The target is a DED domain-containing protein from Bdelloidea.

Target sequence: MTRSDFKLRTLLLEIDRHLTNVDRQRLCFLIGCEDVPRRLLDIIAKDGSAPMTDIWEALFDRRKITINNVNYLIERLGKIERLDLAELLKNYCPLPFSLSATPSTETRSQTTQRTTMSELFNYHDP

Starting nanobody (the binder), numbered sequentially along the chain: EVQLQASGGGLVQAGGSLRLSCAASRSISEFLLMGWYRQAPGKQRELVASILSSGSTYYPDSVKGRFAISRDNAENTVYLQMNSLKPEDTAVYYCNTIDYSLDGFWGQGTQVTVSS

A model of the two together, with the target as the first chain:
């Protein structure tokens, strides 16, 4: 896992904390079973308090979201009227979106530093 | 690069109130998320409140309805208003921020002690 991948995953966990139960259900409805396995969507449909982490992983696995492109989620968060969460994802990548189309820039040399899960998620060791 | 100064802790009787402050060395509009965590002796550090740049807030069930996080952009300060305090709220409280590069910054802890 790269540093940028870790940072994006950490942001997605914070976004999950700020989704309401209804928001999660509406978001999963917009995602749909073509993009994630139906079993995962059914869990949220039955219990909107269930975490979105398996949904996030499925979106990564299917390359619906990547460290360089989170527009899939930005659009869907906007559609469920969580523009505040959509804006957070827009600010995740400080480069203008139009400049991110090419893979030619130096791949992020982000092997250097990591923030631990505990420091970002609160529960364990500072 | 970023410095956070937490203050406002102290000793208070059960049922009382305290207001914690976390002053930032930079504009708090530059942060994605600001939060308060607490750690009691022998316990793991836990999140007790967070606020997004949008103003959206989160509280775990253990403090919901009793604690309120807020921010004042003009003062570059994040507050935690703690009401109806219980002995179980006794802990060292830490403020934390995450910037848009997802780098995290921590303040020094402030002790809150709630006597029965």
């Amino acid at each position: 896992m790269t540093r940028s991948d870790f940072k994006l995953r950490t942001l997605l966990l914070e976004i999950d904390r700020h989704l309401t139960n209804v928001d999660r259900q509406r978001l999963c409805f917009l995602i749909g079973c073509e993009d994630v396995p139906r079993r995962l969507l059914d869990i949220i449909a039955k219990d909107g308090s269930a975490p979105m982490t398996d949904i996030w992983e499925a979106l990564f696995d299917r390359r619906k979201i990547t460290i360089n492109n989170v527009n899939y989620l930005i659009e869907r968060l906007g559609k469920i009227e969580r523009l505040d969460l959509a804006e957070l994802l827009k600010n995740y990548c400080p480069l203008p979106f139009s400049l991110s189309a090419t893979p030619s820039t130096e791949t992020r040399s982000q092997t250097t530093q990591r923030t631990t899960m505990s420091e970002l998620f609160n529960y364990h060791d500072p | 690069e970023v410095q956070l100064q937490a203050s406002g802790g102290g000793l208070v009787q059960a049922g009382g109130s305290l207001r914690l402050s976390c002053a930032a060395s930079r504009s708090i509009s530059e942060f994605l998320l600001m939060g308060w965590y607490r750690q009691a002796p022998g316990k793991q550090r836990e999140l007790v409140a967070s606020i997004l740049s949008s103003g959206s807030t989160y509280y775990p069930d253990s403090v919901k309805g009793r604690f309120a996080i807020s921010r004042d952009n003009a003062e570059n300060t994040v507050y935690l208003q703690m009401n109806s305090l219980k002995p179980e709220d006794t802990a060292v409280y830490y403020c934390n921020t995450i910037d848009y590069s997802l780098d995290g910054f921590w303040g020094q802890g402030t002790q809150v002690t709630v006597s029965s």

All structures and binding effects here are computed; none is measured.

Is binding better after T57I/Y58N? In the binder's CDR2, T57 grazes target H18, and Y58 rests against target R17 and H18.

Prediction: No, it is much worse. No reliable pose emerges, and the starting design remains the parent. Asparagine probably cannot cover the surface that the ring does, though either replacement could be responsible.

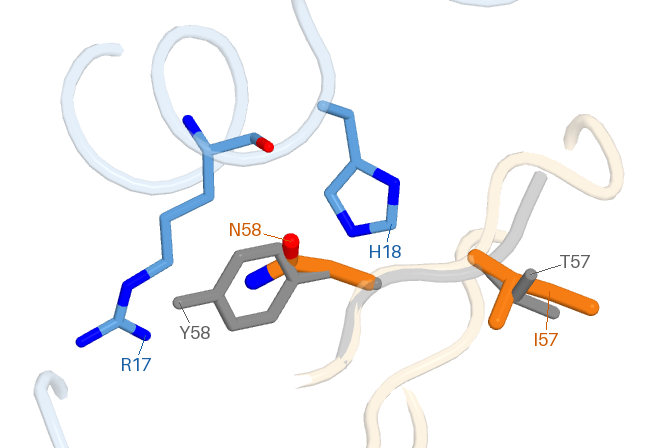
T57I/Y58N overlaid on the parent's pose near R17 and H18, with old side chains gray, new ones orange and target residues blue. These views use one predicted model apiece and draw its polar contacts as dashes; some don't hold up in repeat predictions, and the text doesn't count them.

Is S50R/Y100D worth making? Binder S50, in CDR2, hydrogen-bonds to target H18, while Y100, in CDR3, lies against target N91.

Prediction: Probably not; binding is expected to fall, and the parent stays. The model cannot place this design with confidence. A long, positive arginine may sit poorly near target R17, but its effect cannot be separated from the aspartate's.

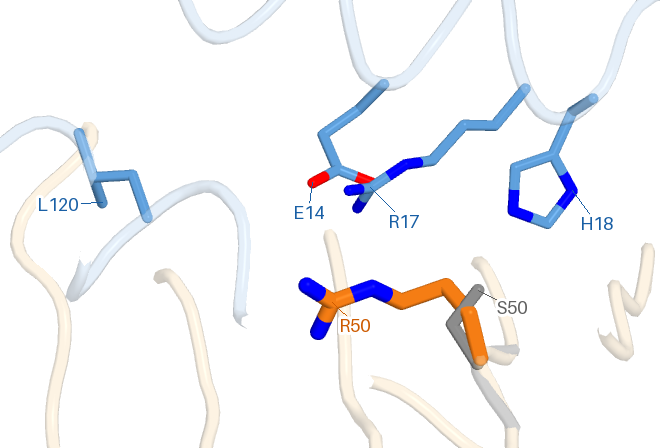
S50R overlaid on the parent's pose, with target E14, R17 and H18.

Should S54K/Y58F keep, gain or lose binding? In CDR2, S54 touches and hydrogen-bonds to target D84, and Y58 covers target R17 and H18.

Prediction: It is likely to lose binding and is set aside. Its pose is uncertain. Lysine could in principle pair with D84, but it may be too long here, or the tyrosine hydroxyl may be missed.

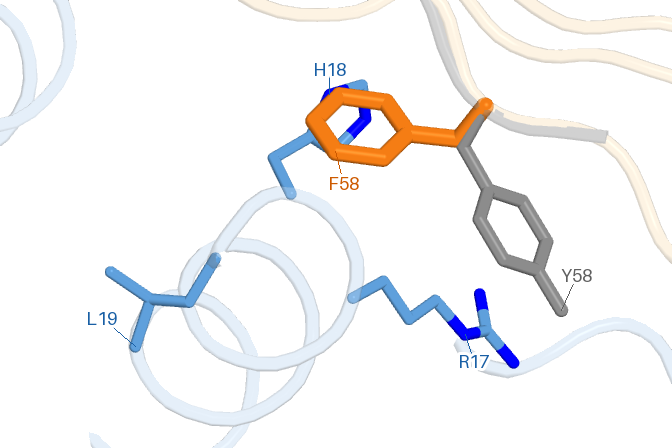
Y58F overlaid on the parent's pose, beside target R17 and H18.

Does S50Y damage the interface? It replaces only the CDR2 serine that bonds to target H18.

Prediction: Yes, binding likely suffers badly, so the parent is kept. No dependable complex is found. A broad, rigid ring probably crowds the space beside H18.

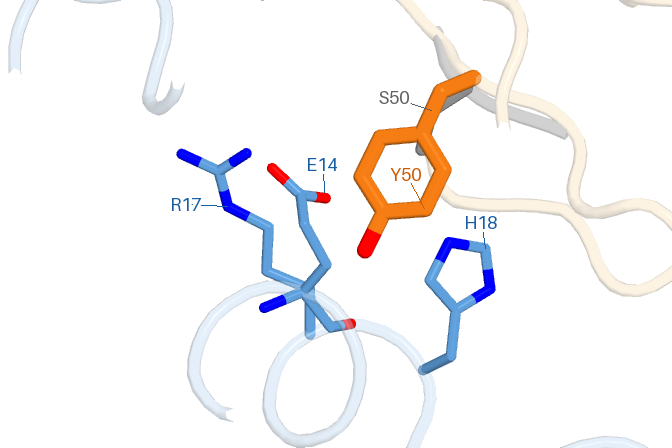
S50Y overlaid on the parent's pose, facing target E14, R17 and H18.

Does L32I/S53I improve binding? L32, in CDR1, packs against target L88, which CDR2's S53 only brushes.

Prediction: Better, yes, and this design becomes the parent. I32 meets target E87 as well as L88, while I53 has no lasting contact. The binder shifts, bringing its L52 against target D84 and its S56 into a hydrogen bond with target R82. The gain may come from this reseating, with neither replacement singled out.

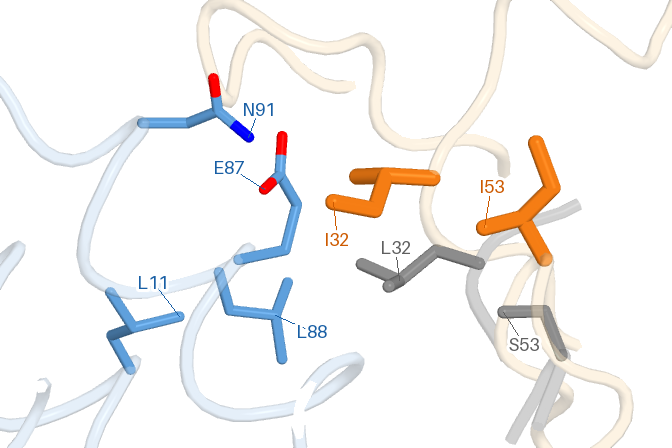
L32I/S53I, with target L11, E87, L88 and N91.

Is there anything to gain from S50Q/S101W? Binder S50 bonds to target H18, and S101, in CDR3, lightly touches target K7.

Prediction: Probably not; a large loss of binding is expected, and the parent stands. No convincing pose is available to explain it. Both side chains grow, and this design alone cannot show which is at fault.

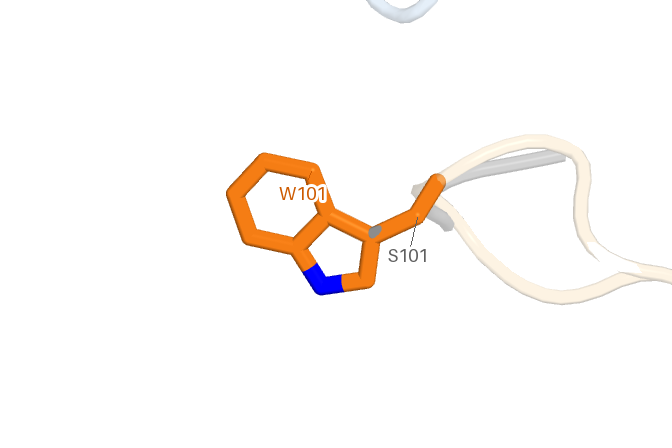
S101W overlaid on the parent's pose, with no target residue near enough to draw.

Is Y100R/L102V expected to keep, gain or lose binding? In CDR3, Y100 skims target E87 and N91, and L102 packs against target K7, L11, N91 and Y92.

Prediction: It is likely to gain binding and is the new parent. R100 only grazes N91, and V102 keeps K7 and L11. As the pose adjusts, binder I32 reaches N91 and binder L52 leaves D84. A smaller CDR3 side chain may let CDR1 settle closer, but the contacts do not clearly explain the gain.

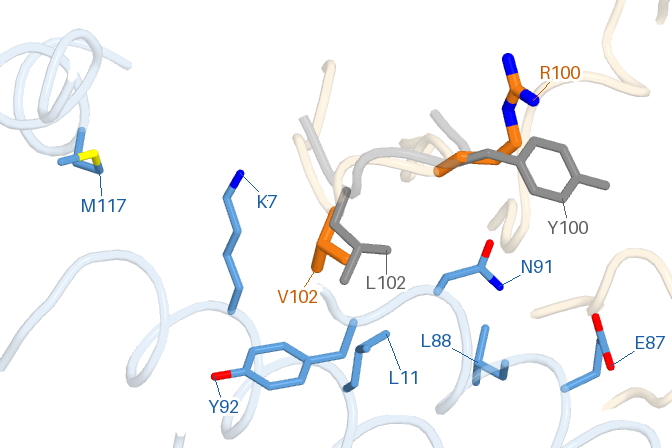
Y100R/L102V, with target K7, L11, N91 and Y92 among the neighbors.

Would L52V/Y58V harm the interface? Both positions are in CDR2, where L52 leans on target H18 and Y58 on target R17 and H18.

Prediction: Yes, binding likely suffers, and the pair is dropped. V52 touches H18 and L88, but V58 loses R17. The binder moves: I32 gains target L11, S56 switches its hydrogen bond from H18 to D84, and the bonds from S54 to D84 and from the S101 backbone to K7 disappear. Valine is probably too short to replace the ring at 58, although L52V may contribute.

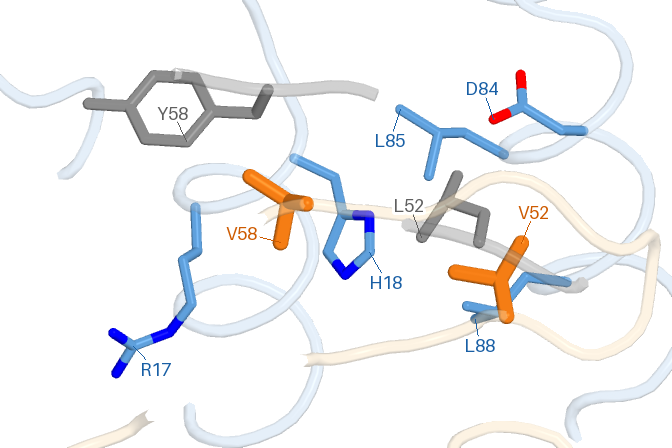
L52V/Y58V, with target R17, H18, D84 and L88.

Is binding better with I32V? The CDR1 isoleucine contacts target L88 and N91.

Prediction: No, it is worse, so I32 stays. The pose shifts, and valine holds L88 but not N91. Being one carbon smaller, it probably fills this patch less well.

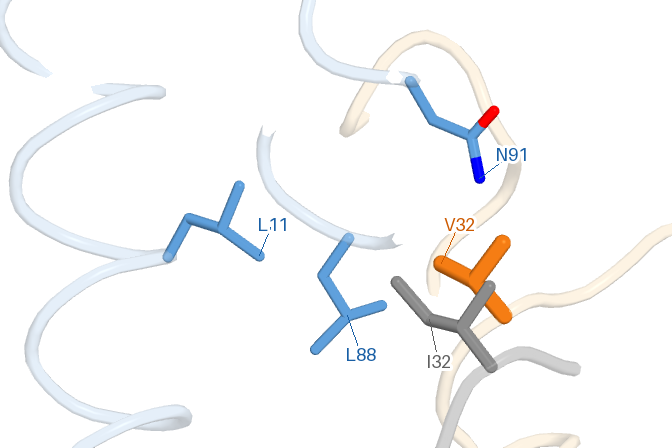
I32V, facing target L11, L88 and N91.

Would S56I be worthwhile? The parent's S56, in CDR2, hydrogen-bonds to target H18.

Prediction: Probably not; binding is expected to fall sharply, and the parent is unchanged. The design has no trustworthy pose. Isoleucine removes the hydroxyl and adds branched bulk, which likely suits this polar spot poorly.

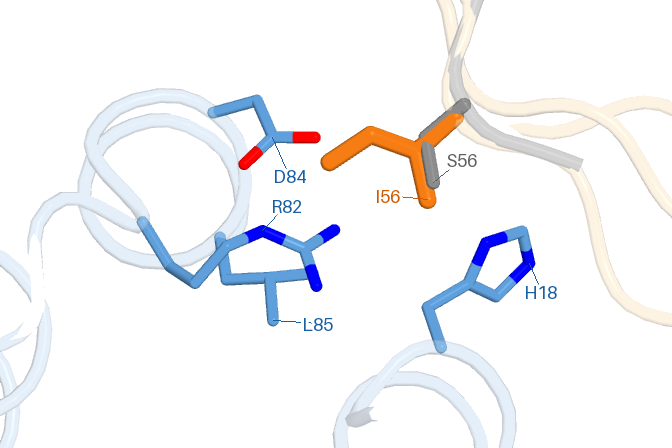
S56I overlaid on the parent's pose, near target H18, R82 and D84.

Will D103Y keep, gain or lose binding? D103, in CDR3, forms a salt bridge with target K7.

Prediction: It is likely to lose a great deal and is not kept. Tyrosine packs against K7 and target Y123, and hydrogen-bonds to the latter. However, the binder shifts, separating its I32 from N91 and its V102 from L11. The new contacts apparently cannot make up for the lost charge pair and packing.

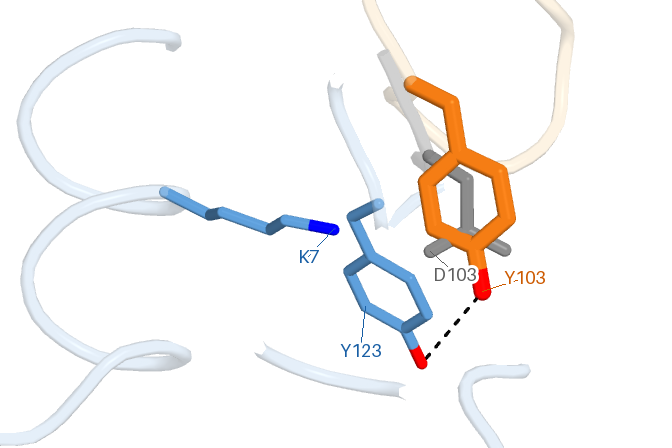
D103Y, with target K7 and Y123.

Does S56R/V102L weaken the interface? CDR2's S56 bonds to target H18, and CDR3's V102 sits against target K7 and L11.

Prediction: Yes, binding likely suffers greatly, leaving the parent in place. The model finds no secure pose. Earlier parents accommodate leucine at 102, so the long, charged arginine is the stronger suspect, though it is not tested alone.

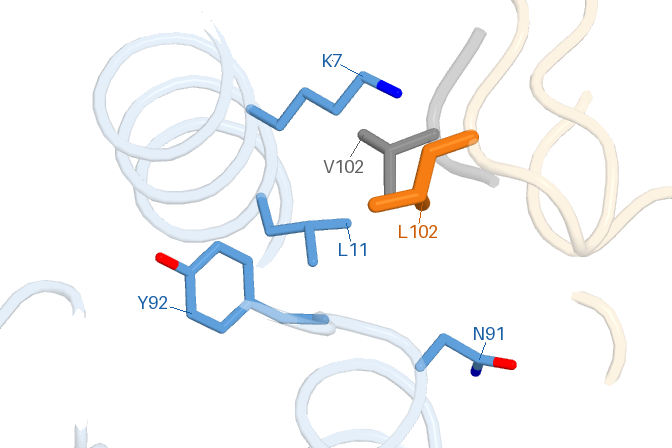
V102L overlaid on the parent's pose, near target K7, L11, N91 and Y92.

Is binding better after S56I/V102L? Again, these replace the serine bonded to target H18 and the valine touching target K7 and L11.

Prediction: No, it is far worse, and the parent carries on. Its placement is unresolved. S56I alone produces a similar loss, and the larger leucine evidently does not compensate.

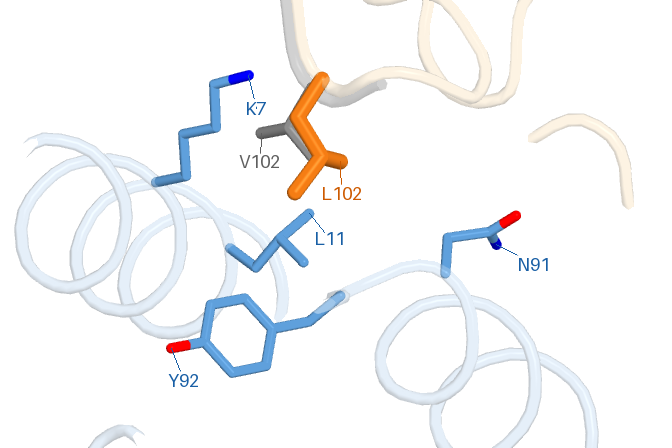
V102L overlaid on the parent's pose, with target K7, L11, N91 and Y92.

Is S50Q worth making on its own? In this parent, CDR2's S50 still hydrogen-bonds to target H18.

Prediction: Probably, yes. A gain in binding is expected, and this becomes the parent. Q50 bonds to both E14 and H18 of the target. The pose shifts, so binder I32 meets L11 and I53 meets N91. Binder S56 trades H18 for D84, while the S54 bond to D84 and the S101 backbone bond to K7 are lost. A flexible, neutral amide seems able to bridge two partners where serine reaches one. The loss with S50Q/S101W may therefore reflect the tryptophan, though that design has a different parent.

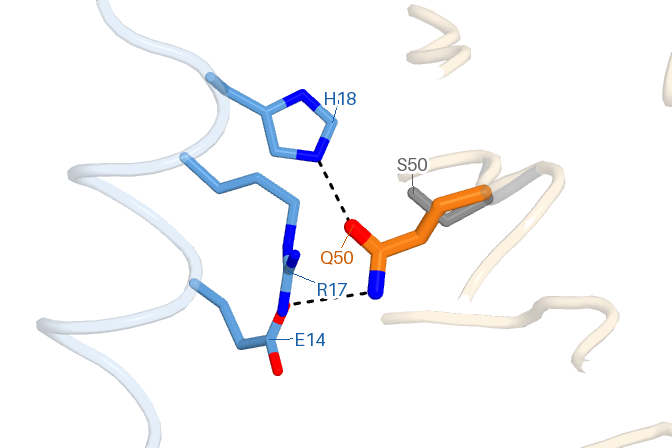
S50Q, with the old binder overlaid on the new pose beside target E14, R17 and H18.

Would L33N/I53N damage the interface? L33, in CDR1, packs against target E14, and I53, in CDR2, against target E87, L88 and N91.

Prediction: Yes, binding likely suffers severely, and both replacements are discarded. No credible pose results. Two polar amides probably give up useful nonpolar packing, but their separate effects are unknown.

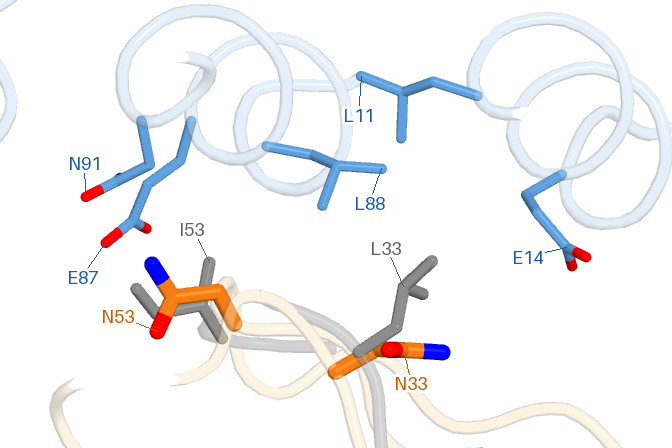
L33N/I53N overlaid on the parent's pose, near target E14, E87, L88 and N91.

The best design overall carries L32I/S50Q/S53I/Y100R/L102V. It has a confidently modelled interface and is predicted to bind far better than the start.

Final sequence: EVQLQASGGGLVQAGGSLRLSCAASRSISEFILMGWYRQAPGKQRELVAQILISGSTYYPDSVKGRFAISRDNAENTVYLQMNSLKPEDTAVYYCNTIDRSVDGFWGQGTQVTVSS

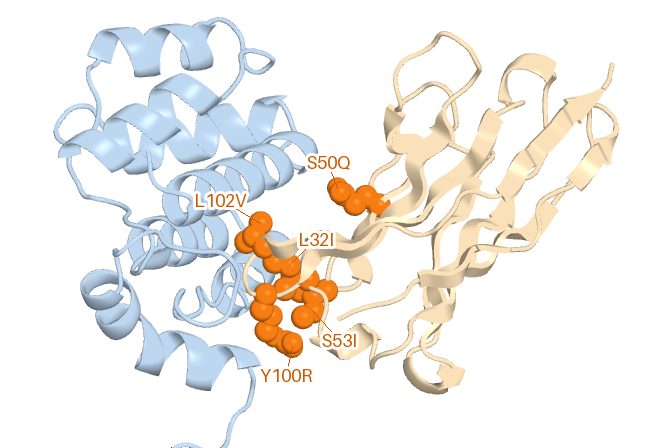
The final complex, with the target pale blue, the binder pale orange and the changed side chains as orange spheres.

Against this largely helical site, the predictions favor aliphatic packing flanked by well-matched polar groups. Binder I32, I53 and V102 together cover target L11, L88, N91 and Y92, while binder L33, L47 and L52 rest on target E14, R17 and H18, respectively. Binder R100 touches target N91 and C93, but its hydrogen bond to C93 runs between backbones, so it does not show a need for arginine.

The favored polar groups on the binder are a glutamine at 50 bridging target E14 and H18, a small hydroxyl at 56 for target D84, and an acid at 103 for target K7. Tyrosine at 58 is worth keeping over R17 and H18, although every replacement there comes paired with another.

The predictions argue against a ring at 50, bulk at 56, shortening I32 and removing the charge at 103. Less certainly, they also disfavor making positions 33 and 53 polar together.